The target was a MarR family DNA-binding transcriptional regulator from Microbacterium sp. cf046.

Target sequence: MATSGSEWLDGIAYRIWLTSQSVGARFVEVVEHPDVTVTQLGLAVHLDELGAMSASDLSRILKITPQGVSKALRQLEVLGWVSRSPHPDHGRIILFEITDAGRAIALQGRHDAARANREIETLLQAFDLSTLQAALSAVRRGLDQKGKDAGLNE

Starting minibinder: MRDLSPRAREILSDHSDLSDRYERAIDRIERRGLASPEEIEAMREQLQQNNEQFLLFALLFLR

Folding the sequences together gives this model.
């Protein structure tokens, strides 16, 4: 009996991490647009779904730095996919809103993301997806609970 | 702001909680002097990249 020298590489933690990296790379490849980064596209899609929002609210909700949000909004504005307007009740607050052109790009991004997700489902067609989902959820929820318990001891 | 489905709210909340936990871990390492300023910056950049990658997957569930 021999234990391979790749026992750590075959460990479940590494396999989950590596799989997540491959999935992320595929999503980038499928949804990439020549004029914007995937981050900018994602921001546009969030504006389409959430409606007009301030940069501060976007930063808070999306957990992206204010600098990252401002940079993405500037590019989207240059492309004509986002416009600014004053807040109806607080005129000093600037709201950003997706334009019709931006909505078209957001729709394409959603379609492309759905295609990437279907590719993955096809790769998994021989397996019971509900069992896989339950297993992944058990790991994620269990680890999140352990992290919350550790935070309480600070 | 539009209403989100209960599932979309749960997903966004779970991500927010995870992101906050990650940030608190970085802050703890920094306060304790366990990493150089350059290492702290790299950790914060990685957290930012993780949050940006989440925007891609959010394309699947925001409606």
């Amino acid at each position: 009996m021999a234990t391979s020298g790749s026992e750590w590489l075959d460990g479940i933690a590494y396999r989950i991490w590596l799989t997540s990296q491959s999935v992320g790379a595929r999503f980038v490849e499928v949804v990439e647009h020549p004029d914007v980064t995937v981050t900018q596209l994602g921001l546009a899609v969030h504006l389409d779904e959430l409606g007009a929002m301030s940069a501060s609210d976007l930063s808070r909700i999306l957990k992206i730095t204010p600098q990252g949000v401002s940079k993405a909004l500037r590019q989207l504005e240059v492309l004509g996919w986002v416009s600014r307007s004053p807040h109806p009740d607080h005129g000093r607050i600037i709201l950003f809103e997706i334009t019709d052109a931006g909505r078209a790009i957001a729709l394409q991004g959603r379609h492309d993301a759905a295609r990437a997700n279907r590719e993955i489902e096809t790769l998994l067609q021989a397996f019971d997806l509900s069992t896989l989902q339950a297993a992944l959820s058990a790991v994620r929820r269990g680890l999140d609970q352990k992290g919350k318990d550790a935070g309480l001891n600070e | 702001m539009r209403d989100l489905s209960p599932r979309a709210r749960e997903i966004l909340s779970d991500h927010s909680d995870l992101s906050d936990r990650y940030e608190r871990a970085i802050d703890r390492i920094e306060r304790r002097g366990l990493a150089s300023p350059e290492e702290i910056e790299a950790m914060r950049e990685q957290l930012q990249q993780n949050n940006e990658q989440f925007l891609l997957f959010a394309l699947l569930f925001l409606r």

All structures and binding changes described here were predicted by computation, and none was observed experimentally.

## Step 1: positions 12 and 16

With tyrosine in place of Leu12 and alanine in place of Ser16, the minibinder was expected to be a much stronger binder. Leu12 had made no lasting contact, whereas the tyrosine hydrogen-bonded to target His46 and lay against Leu50, Ile61 and Leu62. Binder His15 also engaged target Leu62, while position 16 still only grazed Lys63. Tyrosine, a large ring with a polar tip, probably contributed most. This design became the reference.

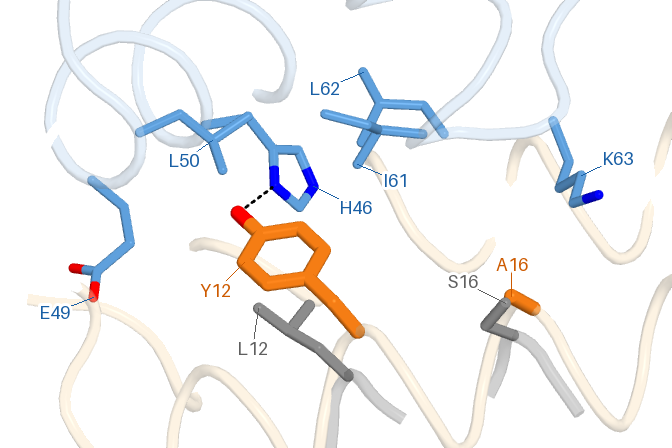
Tyr12 and Ala16 near target His46, Leu50, Ile61, Leu62 and Lys63, with old side chains gray, new ones orange and target residues blue. Throughout, dashed lines are the polar contacts of just the one model drawn; the text counts only contacts that most of the models share.

## Step 2: positions 2 and 56

Tryptophan in place of both Arg2 and Leu56 was predicted to be deleterious. Trp56 extended leucine's contacts with target Phe27 and Val38 to Val31, Leu41 and Ala113. Trp2, however, exchanged hydrogen bonds to the target backbone at Asp48, Glu49 and Leu50 for nonpolar contacts, a loss that may have outweighed any gain.

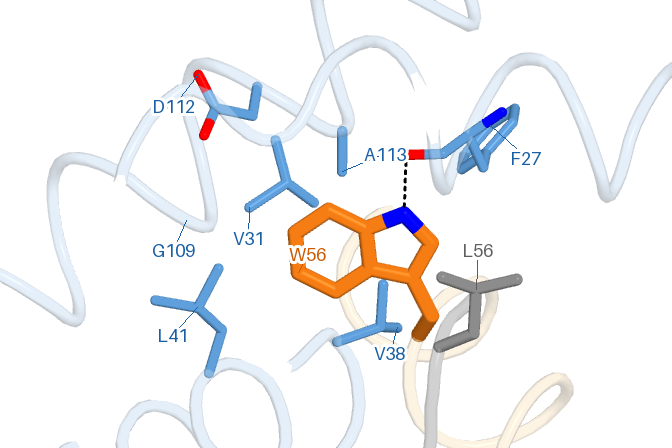
Tryptophan in place of Leu56, near target Phe27, Val31, Val38 and Leu41.

## Step 3: positions 4 and 56

Histidine in place of Leu4, with asparagine in place of Leu56, underperformed the reference in silico. His4 kept target Leu50 but lost Glu49. Asn56 hydrogen-bonded to target Thr39 but left Phe27, and a small amide was probably a poor match for that hydrophobic surface.

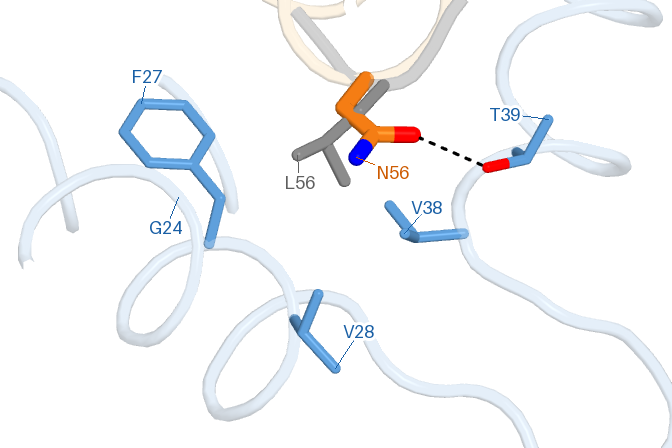
Asparagine in place of Leu56, near target Phe27, Val38 and Thr39.

## Step 4: positions 15 and 20

Asparagine in place of His15 and valine in place of Asp20 were expected to reduce affinity sharply. His15 had rested on target Leu62 and hydrogen-bonded to its backbone, and Asp20 had formed a salt bridge with target Lys63. Neither replacement held a contact, so either loss could have been responsible.

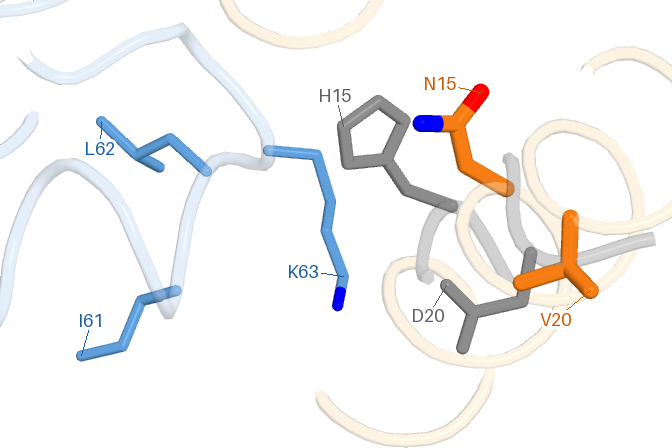
Asn15 and Val20 in place of histidine and aspartate, near target Leu62 and Lys63.

## Step 5: positions 7 and 58

A design with glutamate in place of Arg7 and serine in place of Ala58 was expected to be a weaker binder. Neither residue at position 7 engaged the target. Alanine had sat against target Val45 and His46, but the more polar serine only brushed His46. Binder His15 also lost its hydrogen bond.

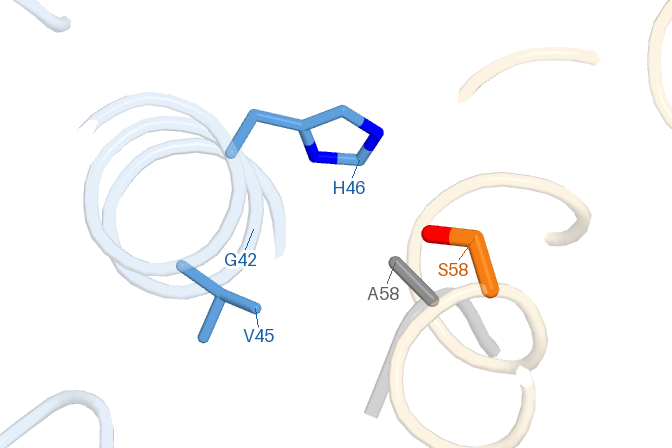
Serine in place of Ala58, near target Val45 and His46.

## Step 6: positions 55 and 60

Threonine in place of Leu55, together with isoleucine in place of Leu60, was predicted to be deleterious. The shorter Thr55 kept target Leu62 and gained Ile64, but lost Thr39 and His46. Ile60 retained target Phe27 and Asn117 without Ala113. Both replacements branch close to the backbone and may have fitted less snugly.

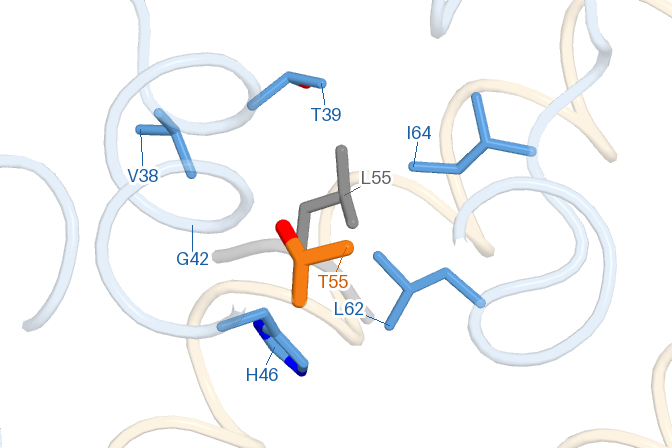
Threonine in place of Leu55, near target Thr39, His46, Leu62 and Ile64.

## Step 7: positions 8 and 53

Glycine in place of Ala8 and arginine in place of Gln53 underperformed in silico. The original residues had only skimmed target Glu49 and Gln21, respectively, and Arg53 now reached Gly24. Binder Phe54 and Ala58 lost contacts with target Leu62 and His46. Glycine's flexibility may also have loosened the first helix.

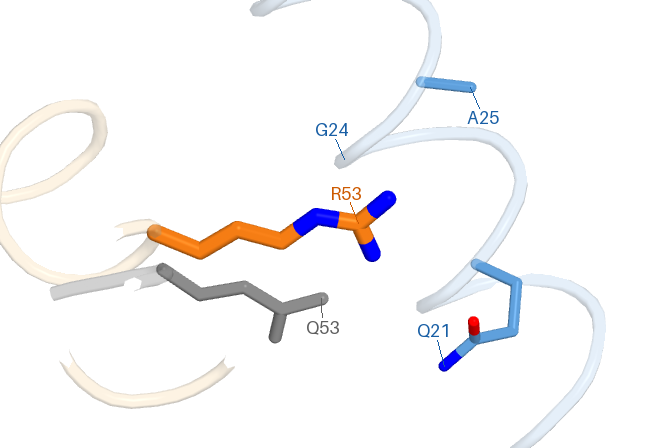
Arginine in place of Gln53, near target Gln21 and Gly24.

## Step 8: positions 2 and 59

Valine in place of Arg2, with histidine in place of Leu59, was expected to reduce affinity. Val2 touched target Leu50 and Met53 but, like tryptophan earlier, lacked arginine's hydrogen bonds. His59 kept target Val45 and Arg110 and traded Val31 and Gly109 for Ala113, bringing a polar ring into largely nonpolar surroundings. Either change could have been costly.

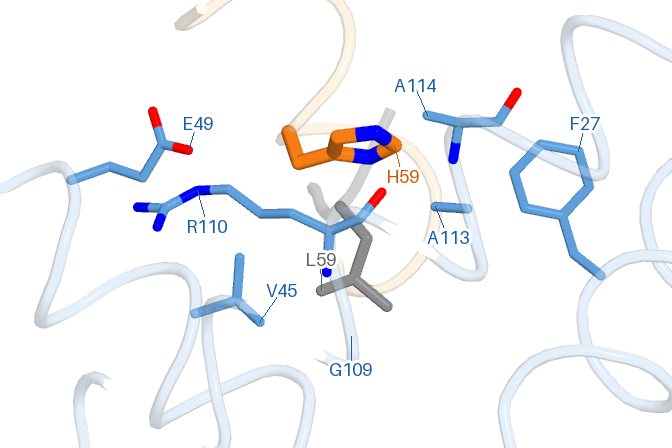
Histidine in place of Leu59, near target Val45, Arg110 and Ala113.

## Step 9: positions 28 and 63

Lysine in place of Arg28 and glutamate in place of Arg63 were predicted to be neutral. The arginines' salt bridges, to target Glu154 and Glu49 respectively, gave way to glancing contacts. These ion pairs may have contributed little, or new contacts from binder Leu55 and Ala58 may have compensated. The reference was unchanged.

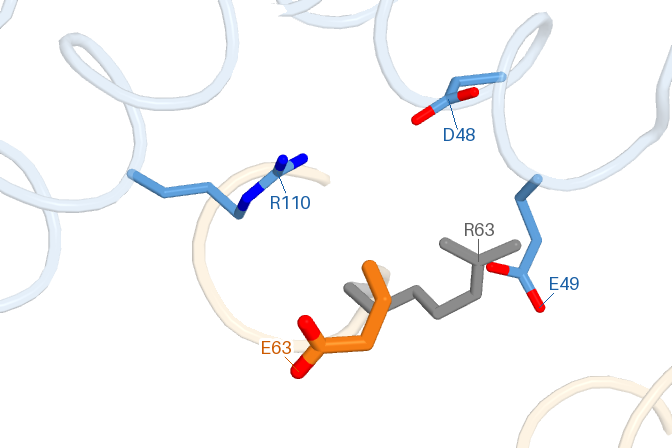
Glutamate in place of Arg63, near target Asp48, Glu49 and Arg110.

## Step 10: positions 12 and 58

Alanine in place of Tyr12 and glutamate in place of Ala58 gave what was expected to be a weaker binder. Ala12 made none of tyrosine's contacts, and binder His15 lost its hold on target Leu62. Glu58 hydrogen-bonded to target His46 but left Val45. A replacement hydrogen bond apparently could not make up for the missing ring.

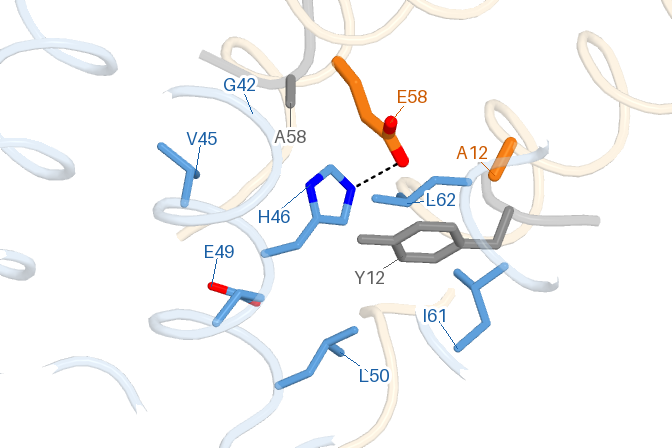
Ala12 and Glu58 in place of tyrosine and alanine, near target Val45, His46, Leu50 and Leu62.

## Step 11: positions 57 and 60

Methionine in place of Phe57 and glutamate in place of Leu60 were expected to enhance affinity. Met57 stayed against target Phe27 but lost Val23. Glu60 left Phe27, kept Ala113, gained Ala114 and hydrogen-bonded to Asn117, which leucine had merely touched. Pairing a carboxylate with that amide plausibly helped, although neither substitution was tested alone. Both entered the reference.

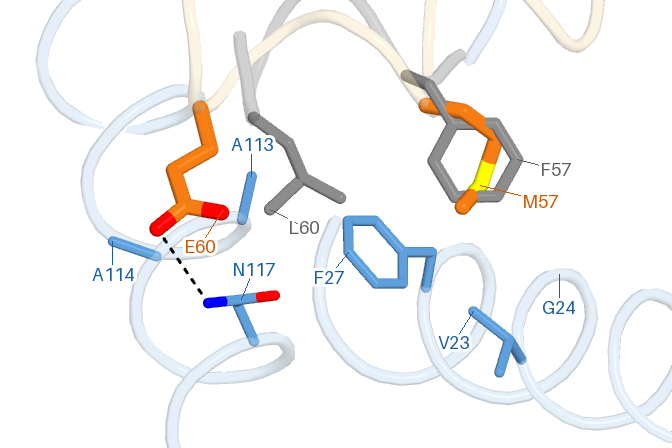
Met57 and Glu60 in place of phenylalanine and leucine, near target Phe27, Ala113 and Asn117.

## Step 12: positions 1 and 60

Phenylalanine in place of Met1 and arginine in place of Glu60 underperformed the new reference by a wide margin in silico. Phe1 added target Asp57 and Ile61 to methionine's contacts with Leu50 and Met53. Arg60 formed a salt bridge with target Glu121 but abandoned Ala113, Ala114 and Asn117. That departure, and the loss of the hydrogen bond from binder His15, may have outweighed the additions.

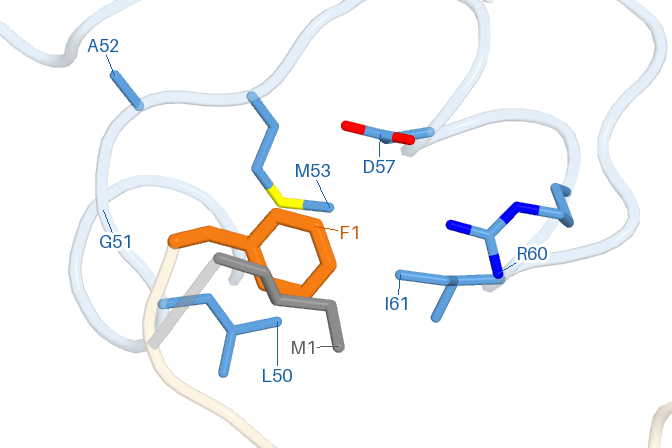
Phenylalanine in place of Met1, near target Leu50, Met53, Asp57 and Ile61.

## Step 13: positions 22 and 59

Arginine in place of Tyr22, with alanine in place of Leu59, was predicted to be beneficial. Position 22 had no persistent target contact before or after, and Ala59 kept target Val45 while losing Ala113. Binder Arg2, Ala16 and Leu56 gained contacts, but others were lost, so the contacts did not clearly explain the improvement. Both substitutions were carried forward.

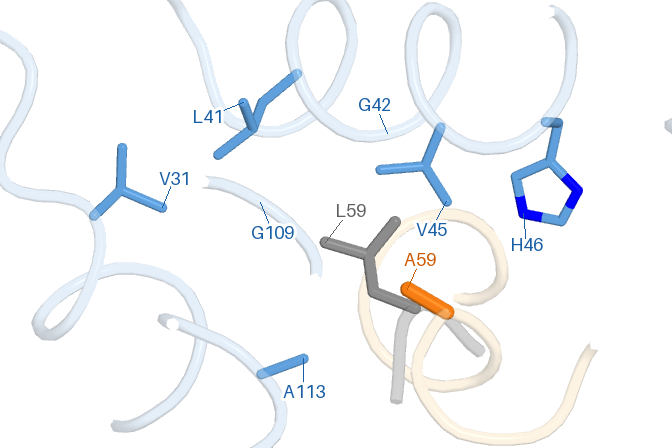
Alanine in place of Leu59, near target Val45 and Ala113.

## Step 14: positions 54 and 55

With glycine in place of Phe54 and serine in place of Leu55, the design was expected to be a far weaker binder. Both large side chains had covered target His46, and Leu55 had also met Gly42, Leu62 and Ile64. Only the backbone hydrogen bond from position 55 to His46 survived, suggesting that hydrophobic bulk mattered here.

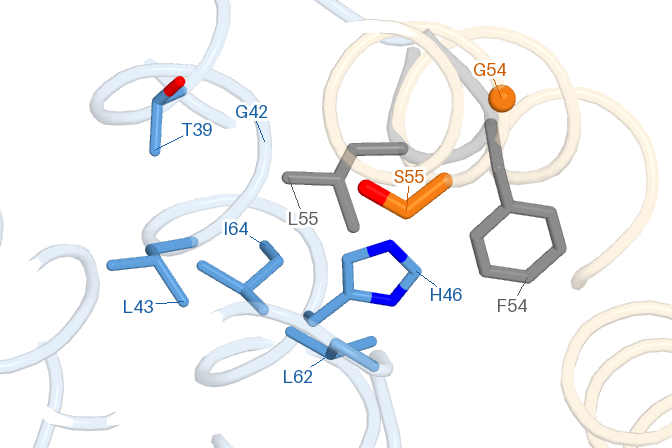
Gly54 and Ser55 in place of phenylalanine and leucine, near target His46, Leu62 and Ile64.

## Step 15: positions 21 and 62

Isoleucine in place of Arg21 and phenylalanine in place of Leu62 were expected to reduce affinity. Phe62 met the same target residues as leucine, His46 and Glu49. Ile21 remained near target Asp144 and Gly147 but could not reproduce arginine's salt bridge to Asp144 or its hydrogen bond to the Leu143 backbone, making it the likelier cause.

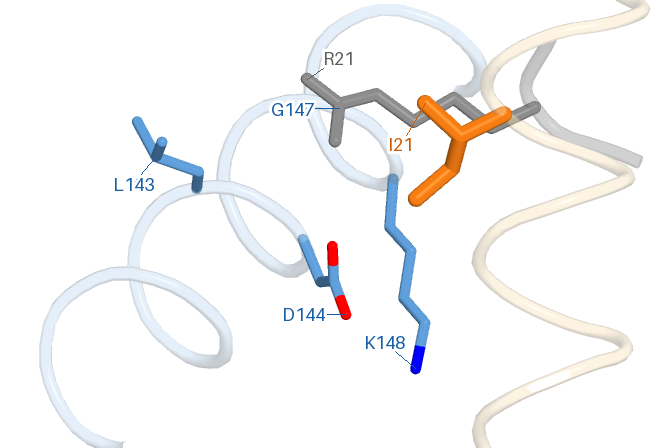
Isoleucine in place of Arg21, near target Leu143, Asp144 and Gly147.

## Step 16: positions 48 and 60

Histidine in place of Gln48, with threonine in place of Glu60, was predicted to be deleterious. His48 still touched target Thr65 but lost Ile64 and the hydrogen bond to the Thr65 backbone. Thr60 touched target Asn117 without hydrogen-bonding to it. Both new residues were polar, but apparently lacked the necessary reach or geometry.

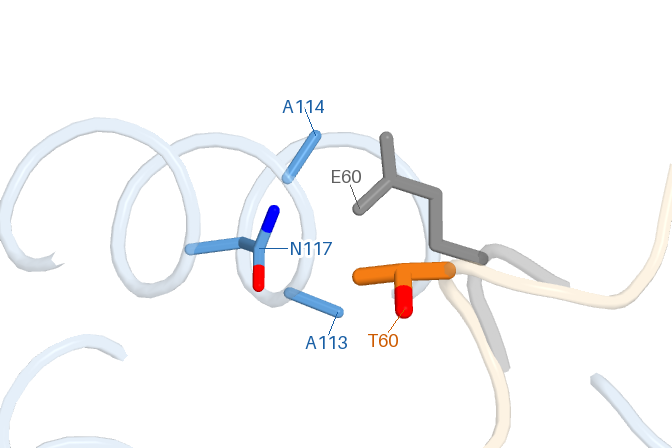
Threonine in place of Glu60, near target Ala113, Ala114 and Asn117.

## Step 17: positions 15 and 53

Aspartate in place of His15 and tyrosine in place of Gln53 greatly underperformed in silico. Tyr53 reached target Val38, where glutamine had held no contact. Asp15, like asparagine earlier, lost all of histidine's interactions, here with target Leu62 and Lys63. Binder Glu60 also lost its hydrogen bond. The repeated result pointed to His15, although it was never changed alone.

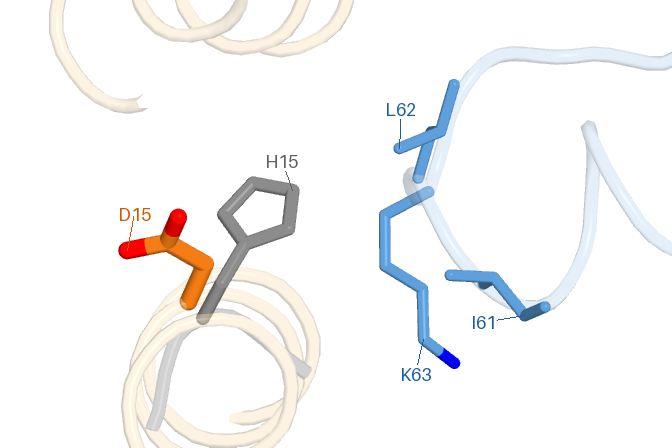
Aspartate in place of His15, near target Leu62 and Lys63.

## The resulting design

The best design was the reference from step 13, which was expected to be a much stronger binder than the starting sequence. It carried Tyr12, Ala16, Arg22, Met57, Ala59 and Glu60.

Final minibinder: MRDLSPRAREIYSDHADLSDRRERAIDRIERRGLASPEEIEAMREQLQQNNEQFLLMAAEFLR

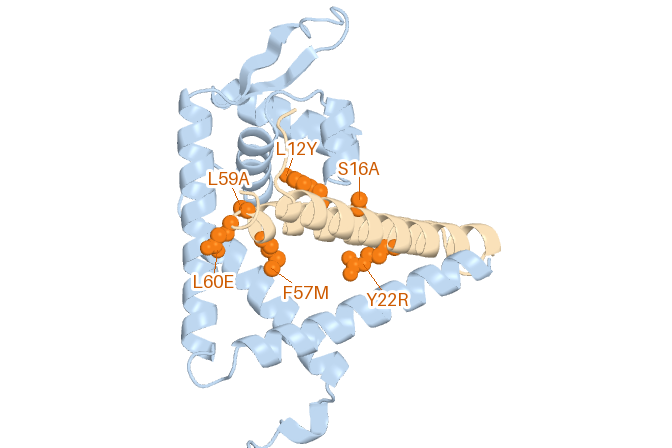
The final complex, with the target pale blue, the binder pale orange and side chains differing from the start as orange spheres.

## What the predictions favored

The predictions favored large side chains around target His46 and Leu62: tyrosine at binder position 12, histidine at 15, phenylalanine at 54 and leucine at 55. Leucine at 56 suited the hydrophobic surface at target Phe27 and Val38, while alanine sufficed at 58 and 59.

Around these, the favored polar residues had specific partners. Binder Arg2 and Gln48 hydrogen-bonded to the target backbone, and binder Asp20, Arg21 and Glu60 paired with target Lys63, Asp144 and Asn117, respectively. The salt bridges of binder Arg28 and Arg63 appeared more dispensable.

Because substitutions came in pairs, these individual preferences remained inferences. Overall, the predictions argued against shrinking positions 12, 15, 54 and 55, removing the polar partnerships at 2, 20, 21, 48 and 60, or giving up established interactions for extra contacts elsewhere.